# A nanobody against an HPF/RaiA family protein

A phenylalanine on one of the target's helices is the largest hydrophobic residue in a site that also includes histidine, small alanines and several charged side chains. The target is an HPF/RaiA family ribosome-associated protein from Planctomycetaceae, possibly one domain of it, and the binder is a nanobody. All structures and changes in binding here come from computation, not experiment.

Target: MNIQIIDRHLGIRQHQRNHIDRCLQFAFDRFSTHVNDIDISLADVNGPKGGEDVQCRIRISLHGTGELIVEGKGSTVEAVVAETADRAALAVSRRIDRLRNVQGTSMSGQ

Starting nanobody: DVQLVESGGGLVQPGGSLRLSCAASESISSGYAMAWYRQGPGEQRELVAVINSFGFPYYADSVKGRFTISRDNAKNMVYLLMSNLRPEDTAVYYCNRGTLEPWGQGTQVTVSS

The two are predicted to dock like this:
């Protein structure tokens, strides 16, 4: 499972990169046999409207099943990453559950 | 929408302790990272602490070792235990999700001798 952090002109510091890496490892460790790559990109959304414009995009490449993309916005890197990673982990969990159901029994019987 | 109500602020002497509470109107057990922010007079709002739905915490450097964030999903509560308080911790403290949700009124913490 490979993690890549992409800074889109936000100015992420090293301690933030270390935190993001640990957060993503913690969120996806239980799916490591299904997840190939995780790309997280972080950007400052222009416009100083209260300093609440960090955009986070997480792309998860799944073994044999394509990819998932989850997006979030928030006021700080750490808060946005925490919430977006949680939603991404739930999305991965639901995708894996659907695959188990399809492999055992057709959901629609088609 | 989740509604969040902050409480537990007050006046405390330097070196003192307070516990802030955040009550959520809906379940926070899954998919909700929760955060405490603060805003001092004439300052920008800054992140204090975050806790994700799995219990993984983050702390700003200025509060690390002094503050503890926790959550009780059964009660839909998030807490900030503040210890060894200093005058620079004086601020309005806000609880929020890690999204661009509306801010509540917050709870005032004043550290003064």
């Amino acid at each position: 499972m490979n993690i890549q952090i992409i800074d889109r002109h936000l100015g992420i510091r090293q301690h933030q990169r270390n935190h993001i890496d640990r957060c993503l490892q913690f969120a996806f460790d239980r799916f490591s046999t299904h997840v190939n790559d995780i790309d997280i990109s972080l950007a400052d959304v222009n416009g100083p409207k209260g300093g609440e414009d960090v955009q986070c995009r997480i792309r998860i490449s799944l073994h044999g099943t394509g990819e998932l993309i989850v997006e979030g916005k928030g006021s700080t890197v750490e808060a946005v990453v925490a919430e977006t990673a949680d939603r991404a982990a739930l999305a991965v969990s639901r995708r894996i559950d659907r695959l188990r159901n399809v492999q055992g029994t057709s959901m629609s019987g088609q | 929408d989740v509604q969040l109500v902050e409480s537990g602020g007050g006046l405390v002497q330097p070196g003192g302790s307070l516990r802030l509470s955040c009550a959520a109107s809906e379940s926070i057990s899954s998919g909700y990272a929760m955060a405490w922010y603060r805003q001092g007079p004439g300052e920008q709002r800054e992140l204090v602490a975050v806790i994700n739905s799995f219990g993984f915490p983050y702390y700003a450097d200025s509060v690390k070792g002094r503050f503890t964030i926790s959550r009780d999903n059964a009660k839909n509560m998030v807490y900030l235990l503040m210890s060894n308080l200093r005058p620079e911790d004086t601020a309005v403290y806000y609880c929020n999700r890690g999204t661009l949700e509306p801010w509540g009124q917050g709870t005032q913490v004043t550290v003064s001798s």

Numbering runs sequentially along each chain, without an antibody scheme. Each round makes one substitution in the running best and is compared with it.

## Round 1: Ser53Tyr

Ser53Tyr makes a poorer predicted binder. In CDR2, Ser53 hydrogen-bonds to target Asp86 through both backbone and side chain, whereas the tyrosine variant finds no reliable placement. A short hydroxyl probably reaches this carboxylate where a bulky ring cannot fit. Serine stays.

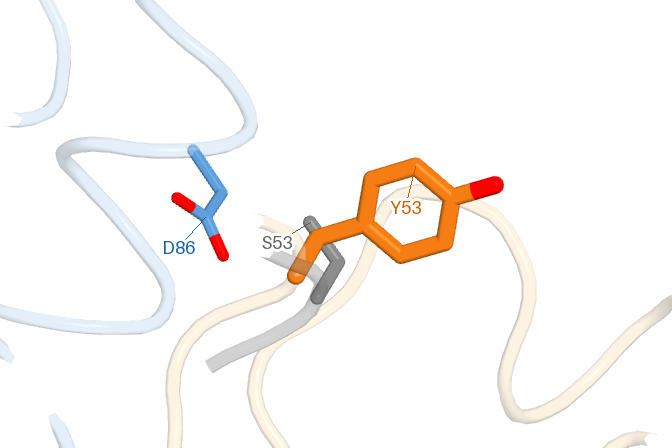
Ser53Tyr beside target Asp86, with the old side chain gray, the new one orange and target residues blue. In every panel, a dashed line is a polar contact in that particular model; a bond that most other predictions lack is treated as absent in the text.

## Round 2: Ala33Met

With Ala33Met, the nanobody is a far poorer predicted binder. Ala33 in CDR1 lies against target Ala82 and Glu83, and methionine leaves the binding arrangement uncertain. There seems to be little room beyond a methyl group against this helix, so alanine remains.

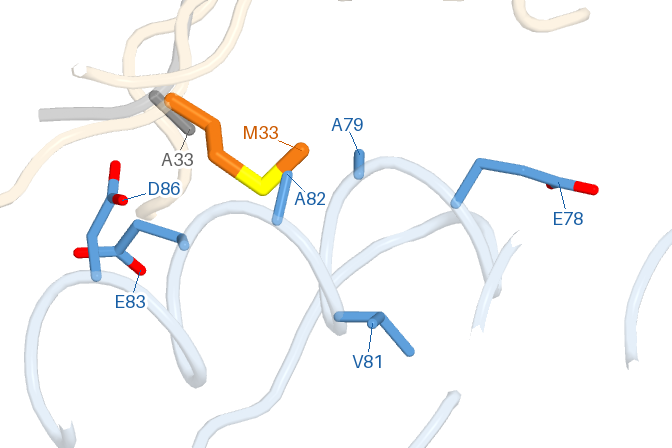
Ala33Met laid onto the earlier design's pose, near target Ala79, Ala82, Glu83 and Asp86.

## Round 3: Tyr32Lys

Tyr32Lys yields a far better predicted binder and becomes the running best. Tyrosine at this CDR1 position only grazes target Asp86. Lysine lightly touches both Glu83 and Asp86, while binder Ala33 gains a backbone hydrogen bond to Glu83. Positive charge plausibly suits this acidic patch, although the lysine forms no salt bridge.

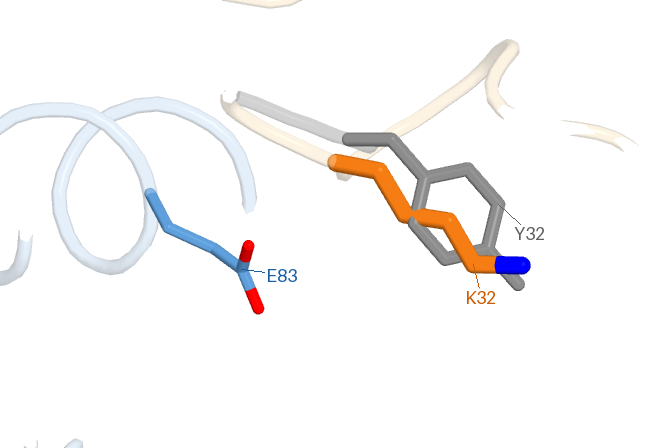
Tyr32Lys near target Glu83.

## Round 4: Gly31Asn

The Gly31Asn variant is a poorer predicted binder. Gly31 in CDR1 skims target Glu83, Asp86, Arg87 and Leu90, of which asparagine keeps only Asp86 and Leu90. Target Glu83 also loses its hydrogen bond with binder Ala33 and a salt bridge with binder Arg97. A side chain may disturb how the loop settles, and glycine is retained.

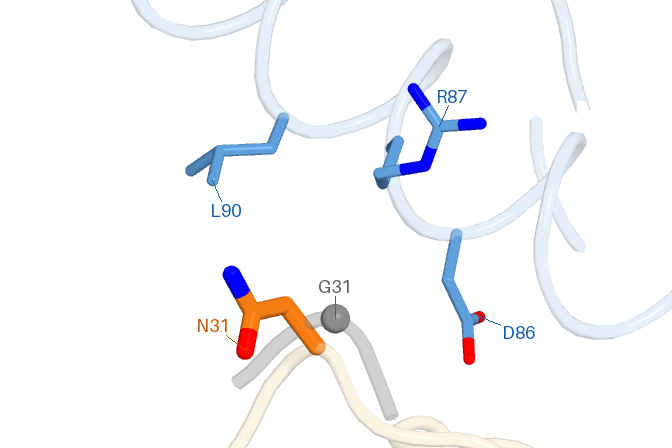
Gly31Asn near target Asp86, Arg87 and Leu90.

## Round 5: Phe56Pro

A poorer predicted binder results from Phe56Pro, which is dropped. The CDR2 phenylalanine covers target Arg22, Cys23 and Phe26, but proline reaches only Phe26. Binder Phe54 picks up target Ala27, yet binder Ala33 loses its bond to Glu83 and binder Asn52 parts from Asp86. Proline is probably too compact to replace the aromatic ring.

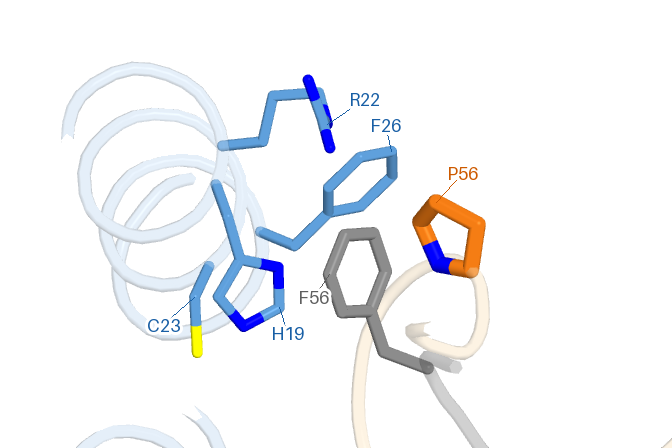
Phe56Pro beside target His19, Arg22, Cys23 and Phe26.

## Round 6: Ser30Glu

Ser30Glu leaves predicted binding about the same. Ser30 in CDR1 brushes target Leu90. Glutamate adds a glancing contact with Arg94, and binder Phe56 now meets target His19. The opposite charges form no salt bridge, which may explain the lack of benefit. The running best keeps serine.

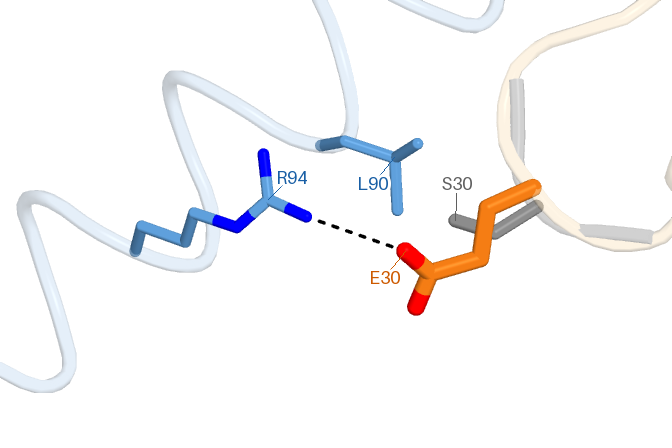
Ser30Glu near target Leu90 and Arg94.

## Round 7: Tyr58Ser

Tyr58Ser produces a far poorer predicted binder. Tyr58 in CDR2 rests against target His19 and Glu78, and with serine the complex cannot be placed reliably. Serine retains a hydroxyl, but presumably lacks the reach and broad surface to span these helical residues. Tyrosine stays.

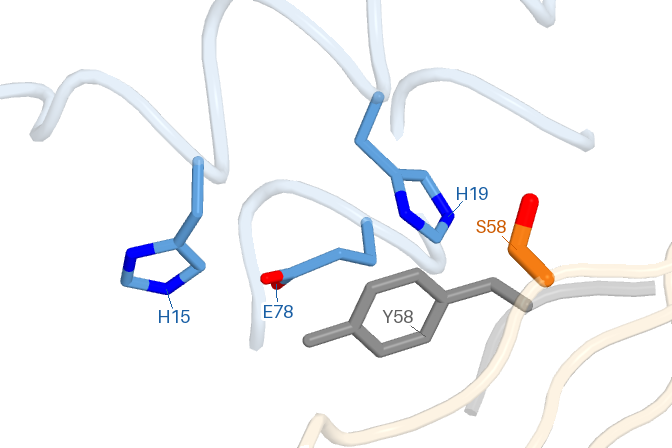
Tyr58Ser near target His15, His19 and Glu78.

## Round 8: Leu100Ala

Predicted binding is essentially unchanged by Leu100Ala. The CDR3 leucine sits against Gly74 on a target strand, which alanine only just reaches. This hydrophobic contact appears to contribute little, though leucine is carried forward.

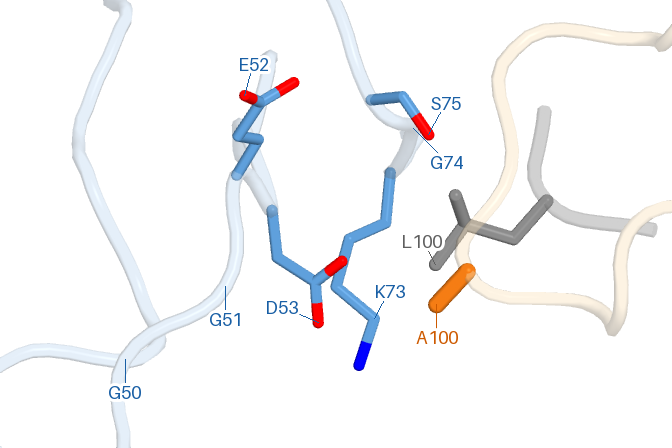
Leu100Ala near target Asp53, Lys73, Gly74 and Ser75.

## Round 9: Tyr58Glu

Tyr58Glu is a far poorer predicted binder and is set aside. Glutamate keeps tyrosine's contact with target His19 but loses Glu78. The hydrogen bonds from binder Ala33 to Glu83 and binder Asn52 to Asp86 also disappear. Repulsion from Glu78 may contribute, but neutral serine fares badly too, making the missing ring the likelier shared cause.

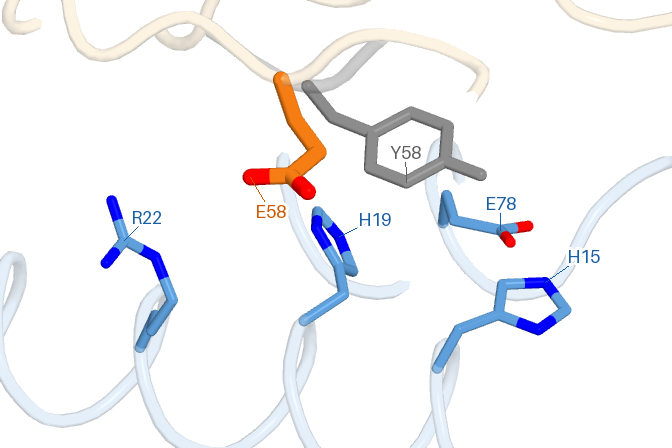
Tyr58Glu near target His15, His19, Arg22 and Glu78.

## Round 10: Pro57Thr

Pro57Thr gives a better predicted binder, the new running best. Neither residue at this CDR2 position makes lasting contact with the target. However, binder Asn52 trades its hydrogen bond with Asp86 for one to the backbone of target Ala82, and binder Phe56 gains His19. Removing proline's backbone constraint may let neighboring residues sit more favorably.

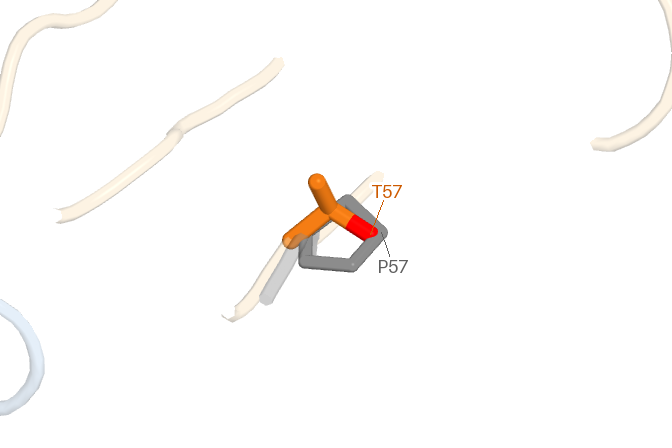
Pro57Thr, with no target residue close enough to be drawn.

## Round 11: Gly31Asn

Now made alongside Thr57, Gly31Asn is a far poorer predicted binder. Of glycine's light contacts with target Glu83, Asp86, Arg87 and Leu90, only Asp86 survives. Binder Ala33 again loses its backbone bond to Glu83, supporting the idea that asparagine displaces CDR1. Glycine remains.

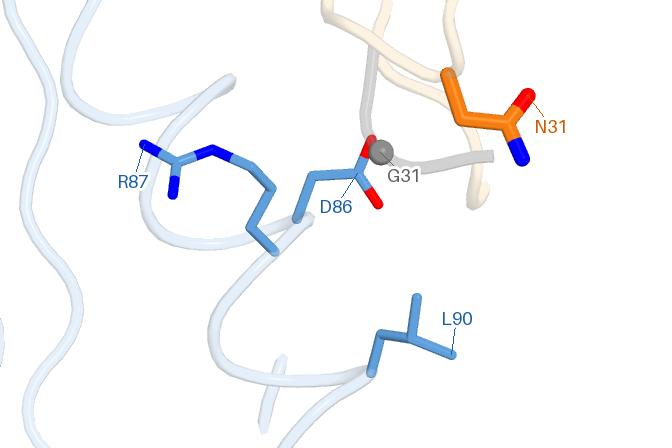
Gly31Asn beside target Asp86, Arg87 and Leu90.

## Round 12: Phe56Asp

Substituting Phe56Asp makes the design a far poorer predicted binder. Phenylalanine spans target His19, Arg22, Cys23 and Phe26, while the aspartate variant has no dependable binding arrangement. Taken with proline, this suggests that the patch needs a broad nonpolar surface, even with an arginine available to pair with an acid. Phenylalanine is kept.

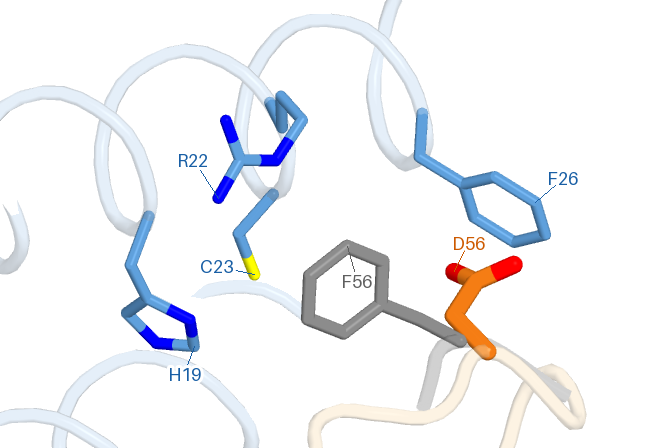
Phe56Asp laid onto the earlier design's pose, beside target His19, Arg22, Cys23 and Phe26.

## Round 13: Ser30Gly

Ser30Gly is neither a better nor a poorer predicted binder to any clear degree. Glycine, like serine, only brushes target Leu90. Since glutamate also changes little, this side chain seems peripheral. Serine carries on.

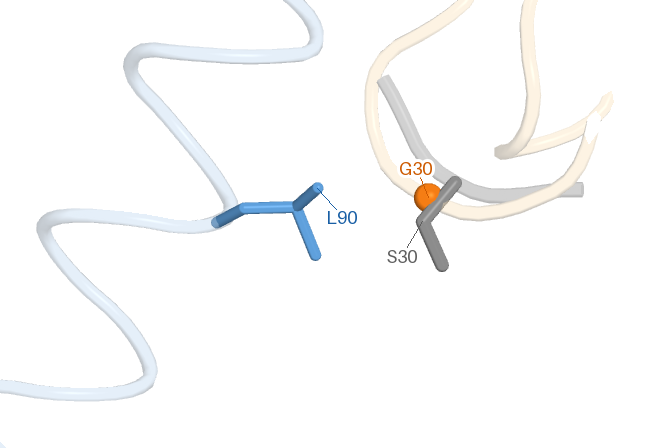
Ser30Gly near target Leu90.

## Round 14: Gly98Thr

With Gly98Thr, predicted binding stays about level. Gly98 in CDR3 grazes target Gly74, whereas threonine nestles against Ala79, Val80 and Glu83 and hydrogen-bonds to Glu83. These contacts do not explain the flat outcome, and the substitution is not adopted.

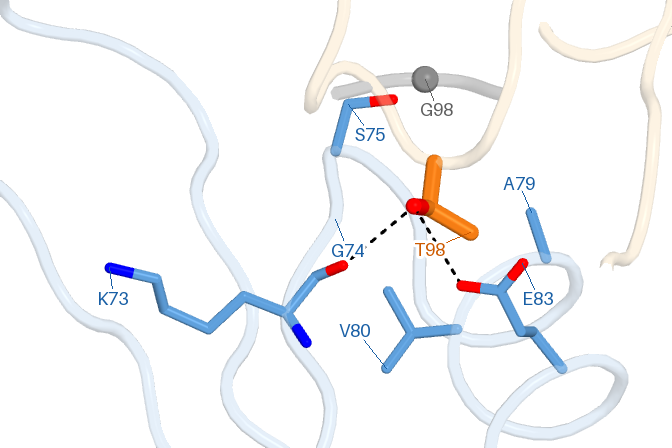
Gly98Thr near target Gly74, Ala79, Val80 and Glu83.

## Round 15: Gly31Ala

Gly31Ala leads to a poorer predicted binder. Alanine presses more firmly than glycine against target Asp86, Arg87 and Leu90, but no longer touches Glu83, and binder Asn52 loses its bond to target Ala82. As with asparagine, a side chain here seems to disrupt the fit elsewhere. Glycine stays.

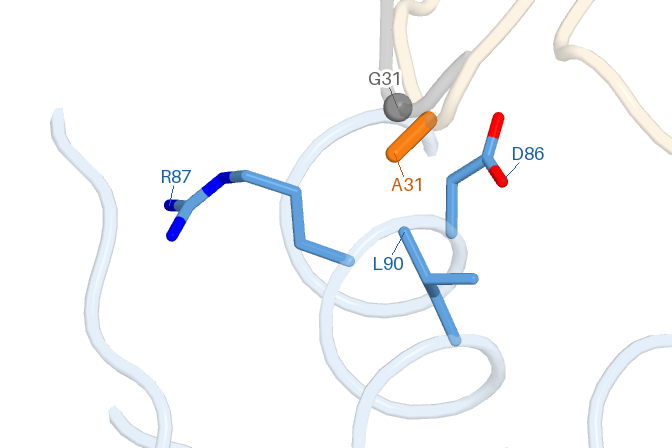
Gly31Ala beside target Asp86, Arg87 and Leu90.

## Round 16: Val50Met

The nanobody with Val50Met is a far poorer predicted binder. Val50 in CDR2 contacts target Ala79, and methionine leaves the complex without a trustworthy placement. The longer side chain probably crowds a close approach to the helix, so valine is retained.

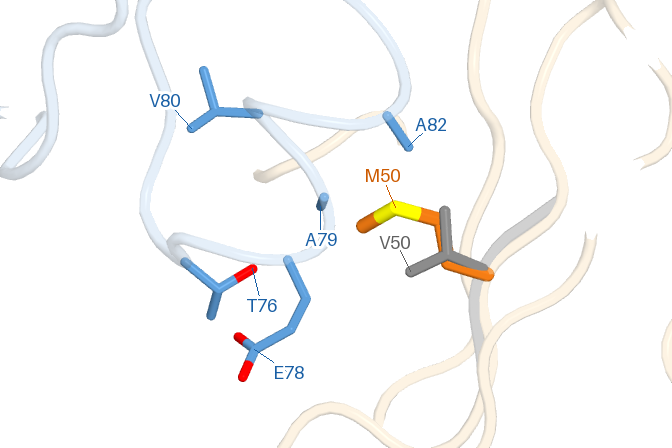
Val50Met laid onto the earlier design's pose, near target Thr76, Glu78, Ala79 and Ala82.

## Round 17: Asn52Thr

Asn52Thr makes a better predicted binder and takes over as the running best. In CDR2, asparagine touches target Ala82 and Asp86 and hydrogen-bonds to the Ala82 backbone. Threonine simply rests against Ala82.

In CDR1, binder Gly31 and Ala33 gain backbone hydrogen bonds to Asp86, and Ser30 settles against target Leu90. Ala33 loses its bond to Glu83, and framework Tyr37 leaves target Thr76. The compact threonine may free Asp86 to engage the CDR1 backbone.

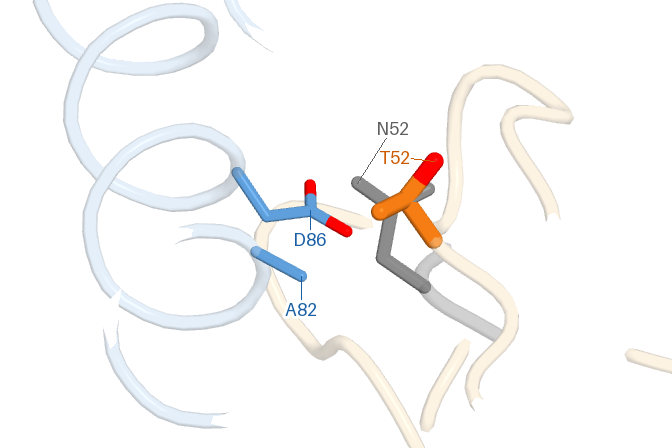
Asn52Thr beside target Ala82 and Asp86.

## The best design

The best design carries Tyr32Lys, Pro57Thr and Asn52Thr. It is a far better predicted binder than the starting nanobody, and its interface is modelled with confidence.

Final nanobody: DVQLVESGGGLVQPGGSLRLSCAASESISSGKAMAWYRQGPGEQRELVAVITSFGFTYYADSVKGRFTISRDNAKNMVYLLMSNLRPEDTAVYYCNRGTLEPWGQGTQVTVSS

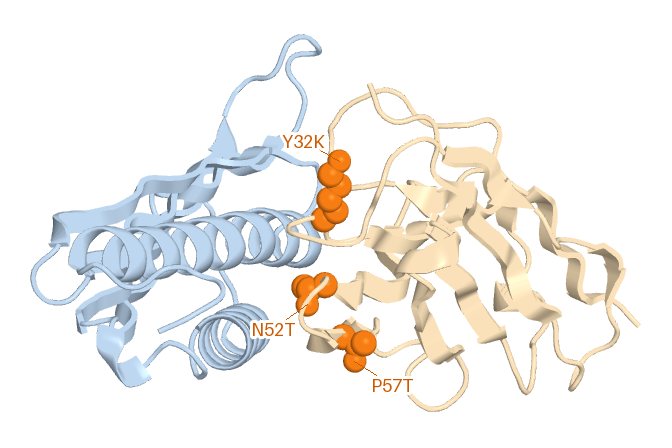
The final complex, with the target pale blue, the binder pale orange and side chains that differ from the start as orange spheres.

## What this target wants

The predictions favor aromatic coverage, with binder Phe56 across target His19, Arg22, Cys23 and Phe26, and binder Tyr58 against His19 and Glu78. Binder Phe54 and framework Leu47 add packing, though neither is varied here.

Along the target helix bearing Ala79, Ala82 and Asp86, they favor compact binder residues: Gly31, Ala33, Val50, Thr52 and Ser53. Target Asp86 is the polar anchor, accepting hydrogen bonds from Ser53 and the backbones of Gly31 and Ala33. Binder position 32 prefers lysine to tyrosine beside this acidic patch, and position 57 prefers threonine to proline despite making no steady contact.

The substitutions tried at binder positions 30, 98 and 100 matter little, so added contacts alone do not ensure better predicted binding. The predictions argue against a side chain at 31, extra bulk at 33, 50 or 53, and small or acidic replacements for the rings at 56 and 58.